# Mutants of a nanobody designed against Brachyspira acylphosphatase

The starting design was a 116-residue nanobody (VHH) that had no well-defined seat on its target, acylphosphatase from Brachyspira. All structures and effects on binding described here came from evaluating computer-generated interfaces, and none was measured.

Target sequence: MFRVNILLKGRVQGVGFRYYAKQTADAMNIAGKVWNNYDGSVEIEAYIKTKNEIEEFVAKMKKGSPMSSIKEANVVVLASDPPLEESFEIDN

Starting nanobody: EVQLVESGGGLVQPGRSLTLSCAASGFTISDYSTGWYRQAPGKQRELVAAILPGITVEADSVKGRFTISRDNAKNSIYLQMNSLRPEDTALYYCAALNPETYEEYWGQGTQVTVSS

The predicted pose of the binder on its target:
């Protein structure tokens, strides 16, 4: 199991991105959360089973929602035990 | 053979400091995603801190008290633990992840016990 943190910068708040991230994660059976930072960035914590699924999820997050514009994406992959929570949530 | 060896654990009083060391062999630690994890009795193993190019990641429960560092010349990572609390009592693991193959390597752990 891998913990994947994604930090996204650009026009990413107020454009349906967090809902897009939740829909994408739910369709892929990925646990984690997404939230807005005060500096205007969006951050994702995701728990993903395989390298191929990581690459697919990251590619979808970099594409973004229709109204978003991703200027920068920083991705961190770490070893992890399975998460306690099996859902993906929008965290405020 | 790939190996991670933790050291520096022990019994300490609350409010004191410890430094944990993790020596890597069989690979170059700076090429890997590396970090410290801990497991308290009856709890799931959790990330404490990790170091990657350009960023560090810290758990909220240790923010401001623990600092991760890396020494590439010694092929090692460290965890400086300040203001230790009884709830920091755990088995502390060093781990590394190959970013290309996604192979995981774990040490055997070093015990930290914080009690009066």
């Amino acid at each position: 199991m891998f913990r994947v943190n994604i930090l996204l910068k650009g026009r990413v708040q107020g454009v349906g991105f967090r809902y897009y991230a939740k829909q994408t994660a739910d369709a892929m059976n990925i646990a984690g959360k997404v939230w807005n930072n005060y500096d205007g960035s969006v951050e994702i914590e995701a728990y993903i089973k395989t390298k191929n699924e990581i690459e697919e999820f990251v590619a979808k997050m970099k594409k973004g929602s229709p109204m978003s514009s991703i200027k920068e994406a920083n991705v961190v992959v770490l070893a992890s035990d399975p998460p306690l929570e099996e859902s993906f949530e929008i965290d405020n | 053979e790939v190996q991670l060896v933790e050291s520096g654990g022990g019994l300490v009083q609350p409010g004191r400091s410890l430094t944990l060391s993790c020596a890597a062999s069989g690979f170059t630690i700076s090429d890997y995603s590396t970090g410290w994890y801990r497991q308290a009795p009856g709890k799931q193993r959790e990330l404490v801190a990790a170091i990657l190019p350009g960023i560090t990641v810290e758990a909220d429960s240790v923010k401001g008290r623990f600092t991760i560092s890396r020494d590439n010349a010694k092929n090692s990572i460290y965890l400086q633990m300040n203001s230790l609390r009884p709830e920091d009592t755990a088995l502390y693991y060093c781990a590394a992840l190959n970013p290309e193959t996604y192979e995981e390597y774990w040490g055997q752990g070093t015990q930290v016990t914080v009690s009066s």

Residues are numbered sequentially along each chain, without an antibody numbering scheme. Every mutation was made in the nanobody, and each mutant was built on and compared with the baseline, the best design up to that point.

1. Y102W, in CDR3, was expected to reduce affinity. Neither the tyrosine nor the tryptophan version could be placed reliably on the target, so there were no trustworthy contacts to explain the cost of the larger ring. The starting design remained the baseline.

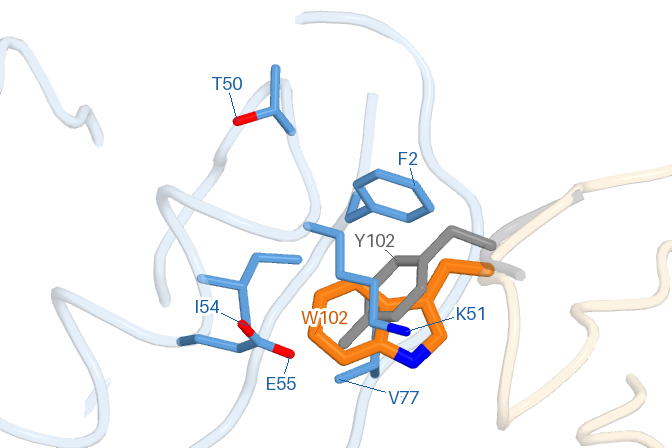
Y102W, with the old side chain in gray, the new one in orange, and target residues F2, T50, K51, I54, E55 and V77 in blue. In every panel, a dashed line is a polar contact in that particular model; the description keeps to bonds found in a majority of the models.

2. With P53T, in CDR2, the modelled interface improved. The nanobody now took up a defined position along the target strand bearing V76, V77 and L78, although T53 itself made no consistent contact. The effect was probably indirect: replacing proline frees the backbone, which may have let neighbouring residues settle against the target. P53T was carried forward.

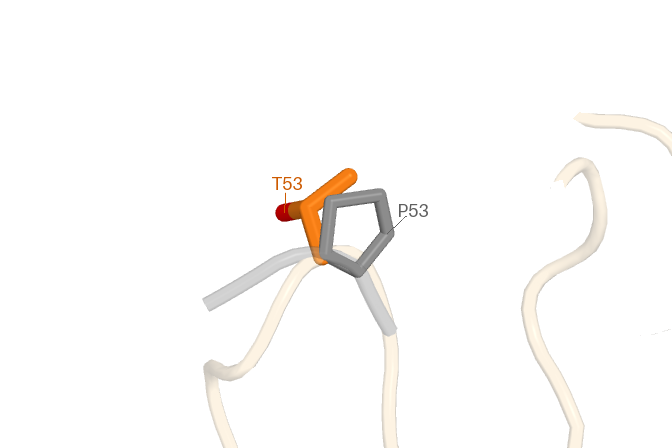
P53T, with no target residue near enough to be drawn.

3. L97I, in CDR3, made the modelled interface deteriorate. In the baseline, L97 rested against a hydrophobic cluster formed by target F2, V77 and L78, whereas the mutant had no dependable placement. Isoleucine has the same volume as leucine but branches closer to the backbone, so shape seemed to matter here as well as hydrophobicity.

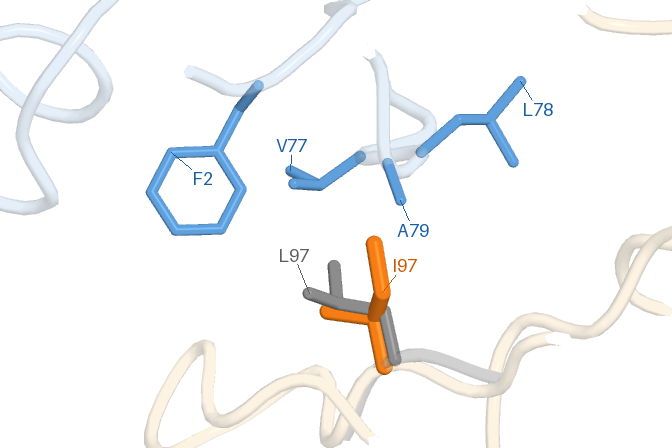
L97I beside target F2, V77, L78 and A79.

4. Y102R was expected to reduce affinity sharply. The tyrosine had lain against target F2 and V77 on the strands and K51 and I54 on a helix; with arginine, the binding orientation became uncertain. A positive charge would plausibly be unwelcome among nonpolar side chains and next to a lysine.

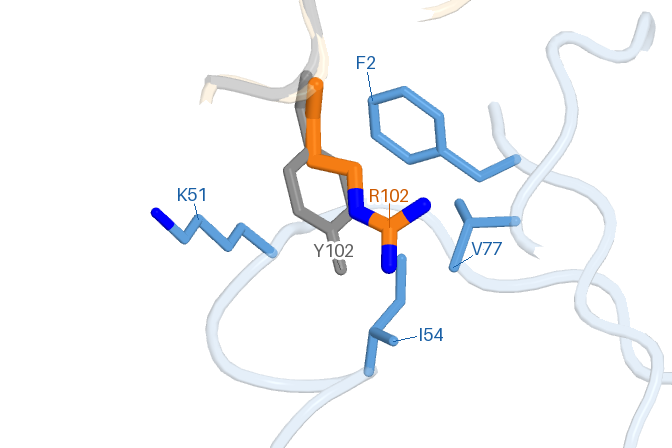
Y102R laid onto the earlier design's pose, with target F2, K51, I54 and V77.

5. When Y102W was made on the baseline carrying T53, the modelled interface deteriorated. Tyrosine's contacts with target F2, K51, I54 and V77 gave way to a complex with no settled arrangement. Tryptophan is amply hydrophobic, so its bulk was the likelier problem, though it cost less than arginine had.

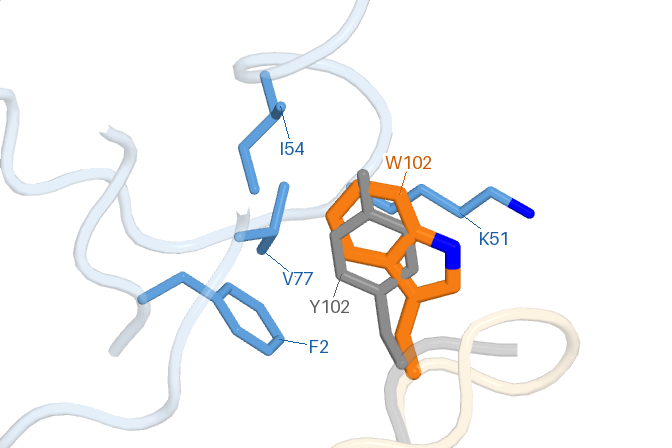
Y102W among target F2, K51, I54 and V77.

6. S33I, in CDR1, was expected to reduce affinity greatly. The serine had formed a hydrogen bond to the backbone of target V77, and the mutant could not be positioned with confidence. Isoleucine lacks a hydroxyl and needs more room, so it may have both removed that bond and held the loop away from the strand.

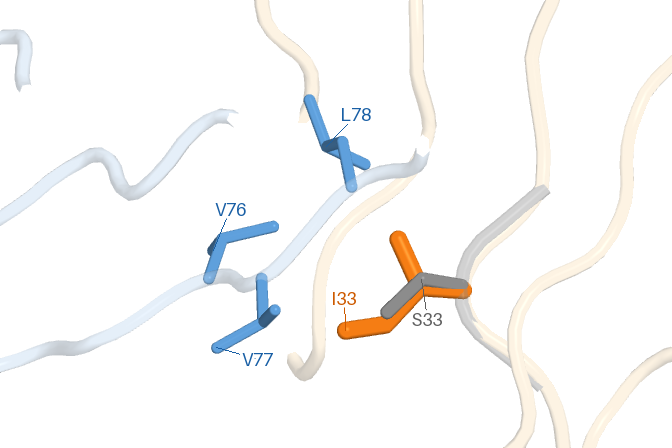
S33I superimposed on the earlier design's pose, near target V76, V77 and L78.

7. L97F caused a large deterioration in the modelled interface. Leucine had fitted against target F2, V77 and L78, but no clear binding mode emerged with phenylalanine. Both are nonpolar, which suggested that the rigid ring was too large or too flat for this spot. The baseline still carried P53T alone.

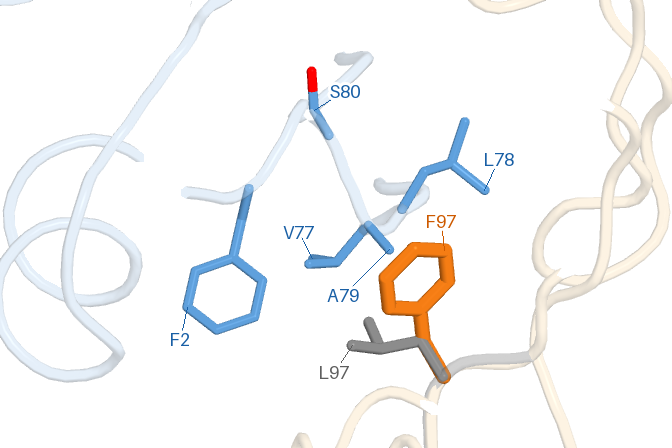
L97F laid onto the earlier design's pose, with target F2, V77, L78, A79 and S80.

8. L52D, in CDR2, was expected to enhance affinity substantially. Both side chains touched target V76, and the differences lay nearby. The backbone of binder G54 gained a hydrogen bond to target N74, and binder S33 came to rest against target V77. In the framework, Y37 shifted its packing from target A79 to L78, which binder L47 and A50 no longer touched. Shortening the side chain may have let CDR2 sit closer to the strand. L52D joined P53T in the baseline.

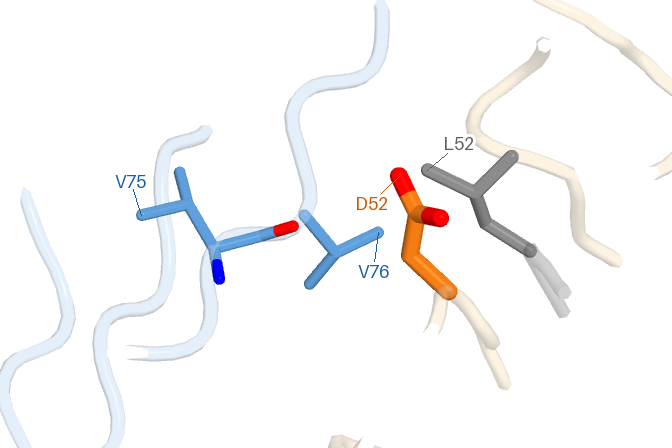
L52D next to target V75 and V76.

9. With G54Q, in CDR2, the modelled interface deteriorated badly. Glutamine leaned on target N74, but the backbone hydrogen bond that glycine had made to it was gone. Binder S33 and I55 also lost their packing against target V77 and N5, respectively, and the framework contacts reverted to their previous arrangement. Glycine allows close approach and unusual backbone angles, either of which this loop may have needed.

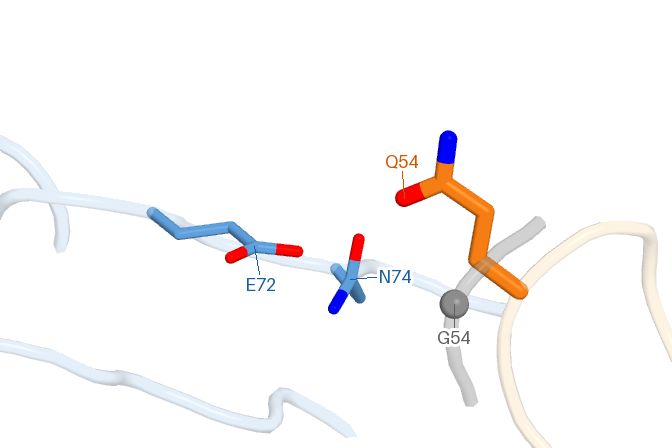
G54Q with target E72 and N74.

10. L97Y was expected to reduce affinity by a wide margin. The nanobody adopted a different pose, in which the tyrosine lay against target R11 and M67 and hydrogen-bonded to S69, abandoning leucine's partners F2, V77 and L78. As with phenylalanine, the original site apparently could not accommodate an aromatic ring, and the new contacts were no substitute.

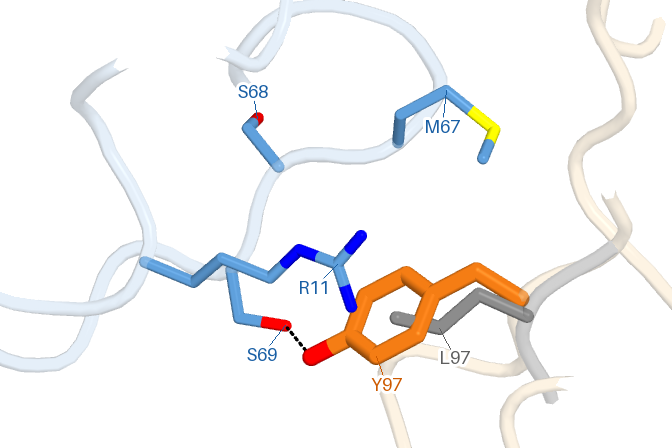
L97Y with the old binder laid onto the new pose, beside target R11, M67, S68 and S69.

11. A50H, in CDR2, led to a severe deterioration of the modelled interface. Alanine had only grazed target V76 and L78, while histidine pressed against both, and binder L47 regained L78. However, binder G54 lost its hydrogen bond to target N74, and binder S33 and I55 lost their packing on target V77 and I6, respectively. The larger residue probably acted as a wedge, disturbing the loops around it.

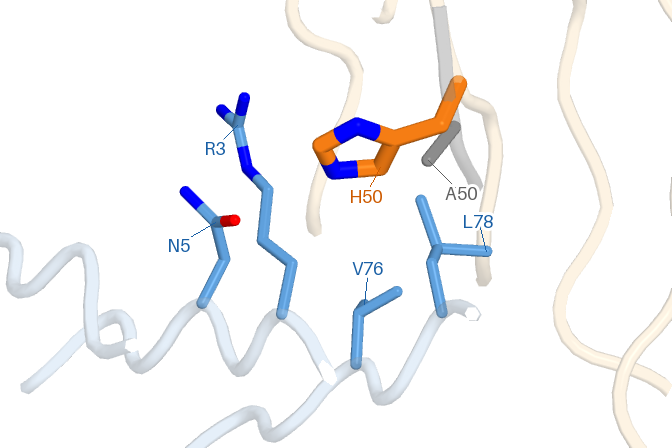
A50H with target R3, N5, V76 and L78.

12. D52G left the expected affinity essentially unchanged. Glycine scarcely reached target V76, which aspartate had packed against, so neither that contact nor the negative charge appeared important. This suggested that L52D had helped mainly by removing the leucine. The baseline kept D52.

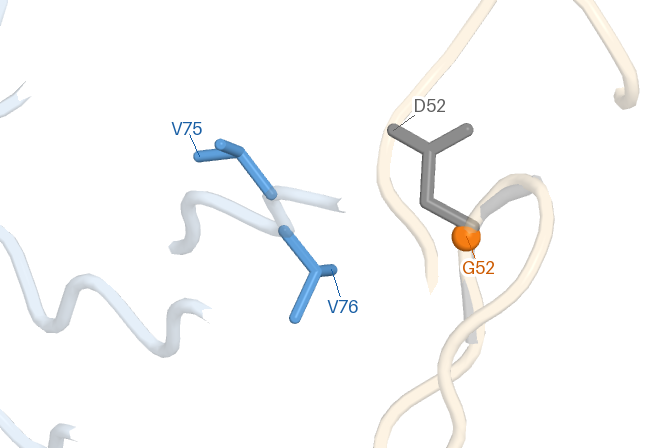
D52G beside target V75 and V76.

13. With Y102L, the modelled interface improved. Leucine retained tyrosine's contacts with target F2, K51 and I54 but gave up V77, which binder P99 now touched. Binder L47 and A50 also took over from Y37 in packing against target L78. A smaller hydrophobic side chain may have let CDR3 fit more snugly, consistent with the poorer result for tryptophan. Y102L was added to the baseline.

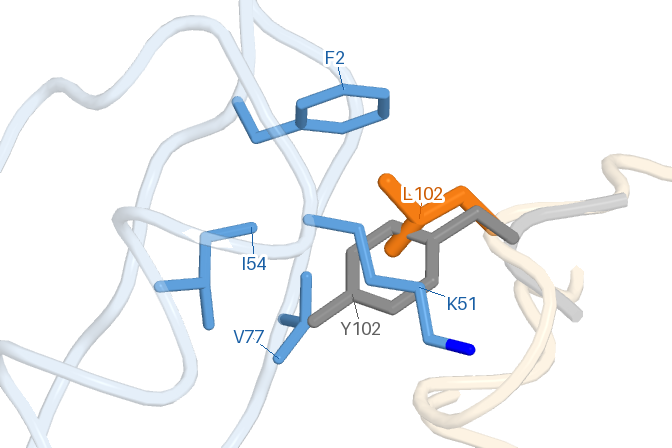
Y102L among target F2, K51, I54 and V77.

14. L102R was expected to reduce affinity drastically. Leucine had nestled against target F2, K51 and I54, whereas arginine again left the nanobody without a reliable orientation. Seeing this on two backgrounds strengthened the inference that a long, positively charged side chain did not suit the patch.

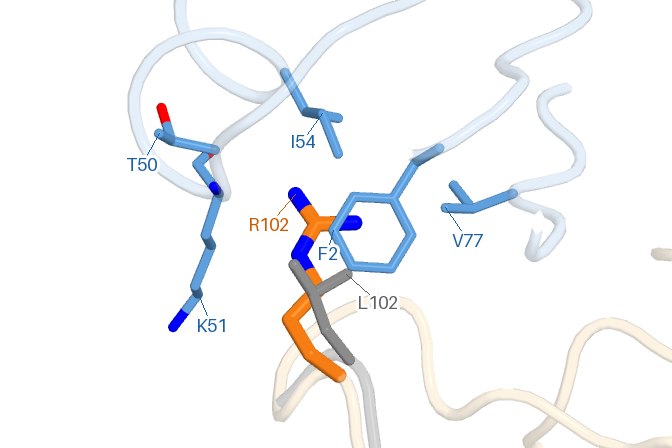
L102R superimposed on the earlier design's pose, with target F2, T50, K51, I54 and V77.

15. L97V made the modelled interface deteriorate. Valine kept leucine's contacts with target V77 and L78 but lost F2, presumably because it was too short, and a new contact between binder E104 and target A79 did not compensate. Like isoleucine, it was a milder setback than the aromatic residues had been.

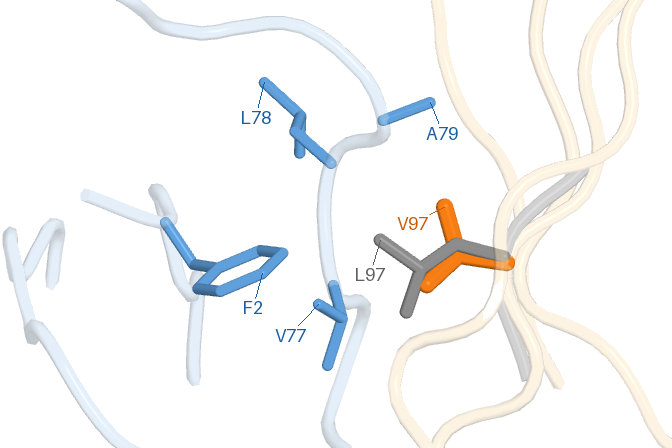
L97V near target F2, V77, L78 and A79.

16. I55N, in CDR2, was expected to reduce affinity steeply. Isoleucine had bridged two target strands, touching N5, I6 and L7 on one and N74 and V76 on the other; asparagine reached only the latter. The hydrogen bond from binder G54 disappeared, as did the packing of binder S33 and P99 on target V77. The framework gained contacts, Y37 with target A79 and Q44 with target P82 and L84, as though the nanobody had tilted on losing a hydrophobic anchor.

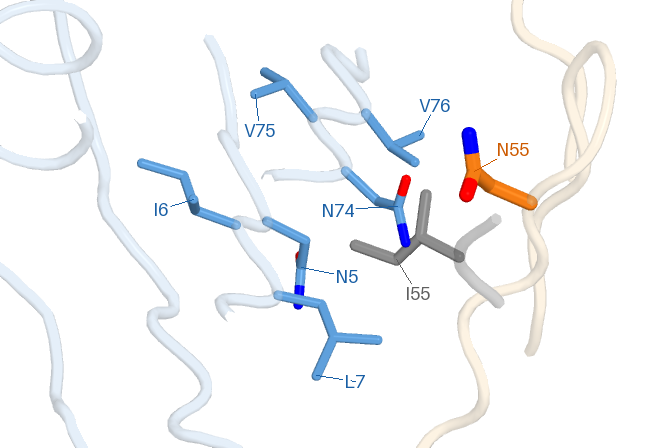
I55N with target N5, I6, L7, N74, V75 and V76.

17. With I51F, in CDR2, the modelled interface deteriorated greatly. Isoleucine had merely brushed target V76 and phenylalanine made no persistent contact, so direct interactions explained little. The ring may instead have distorted the nanobody's own packing beneath the loop. Binder G54 lost its hydrogen bond and S33 and P99 stopped packing against target V77, while binder Y37 and W106 came against target A79.

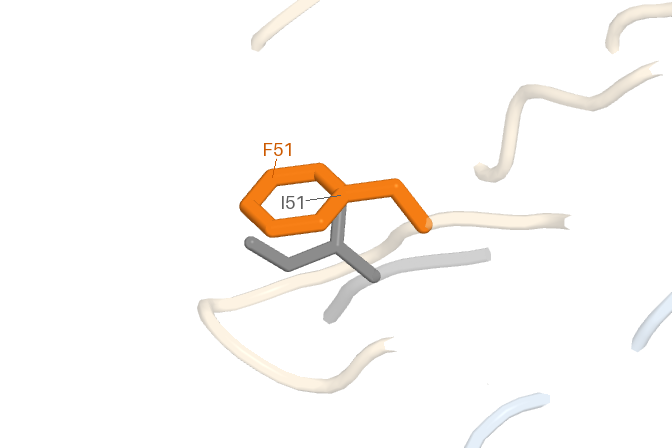
I51F, with no target residue close enough to be shown.

18. D52P was expected to reduce affinity severely. Proline touched target V76 as aspartate had, but binder G54 lost its hydrogen bond, and binder S33 and I55 lost their packing on target V77 and N5, respectively. The framework gained the same contacts as in I55N. Since glycine had been tolerated here, proline's constrained backbone and missing amide hydrogen were likelier causes than the loss of charge.

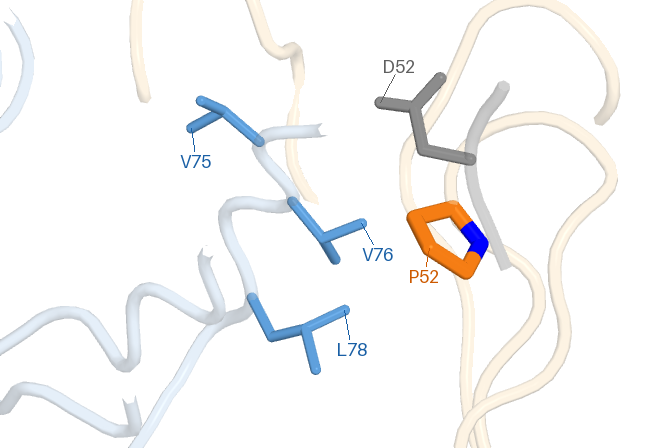
D52P beside target V75, V76 and L78.

The best design of the series was P53T+L52D+Y102L, which had a confidently modelled interface and a much higher expected affinity than the start.

Final nanobody: EVQLVESGGGLVQPGRSLTLSCAASGFTISDYSTGWYRQAPGKQRELVAAIDTGITVEADSVKGRFTISRDNAKNSIYLQMNSLRPEDTALYYCAALNPETLEEYWGQGTQVTVSS

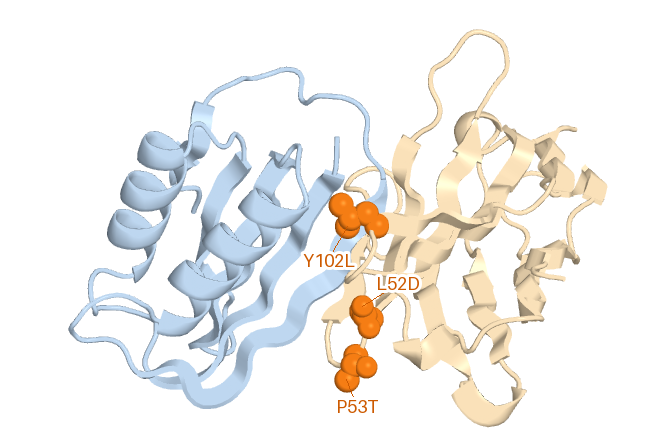
The whole final complex, with the target in pale blue, the binder in pale orange, and the side chains that differ from the start as orange spheres.

For this target, the predictions favored aliphatic side chains of matching size on two largely hydrophobic patches. In CDR3, L97 covered target F2, V77 and L78, while L102 met target F2, K51 and I54. In CDR2, I55 spanned the target strands carrying N5 and V76. Around these anchors, hydrogen bonds ran from binder S33 and Y37 to the target backbone at V77 and A79, and from the binder backbone at G54 and E100 to target N74 and K51, although Y37 and E100 were never varied.

Next to the target strand, the predictions favored small residues: serine at binder position 33, alanine at 50, aspartate or glycine at 52, and glycine at 54. They disfavored added bulk at those positions or at 51, proline at 52 or 53, asparagine at 55, aromatic or beta-branched residues at 97, and tryptophan and especially arginine at 102. Extra contacts did not improve the modelled interface when they came at the expense of the close fit of CDR1 and CDR2 along the strand.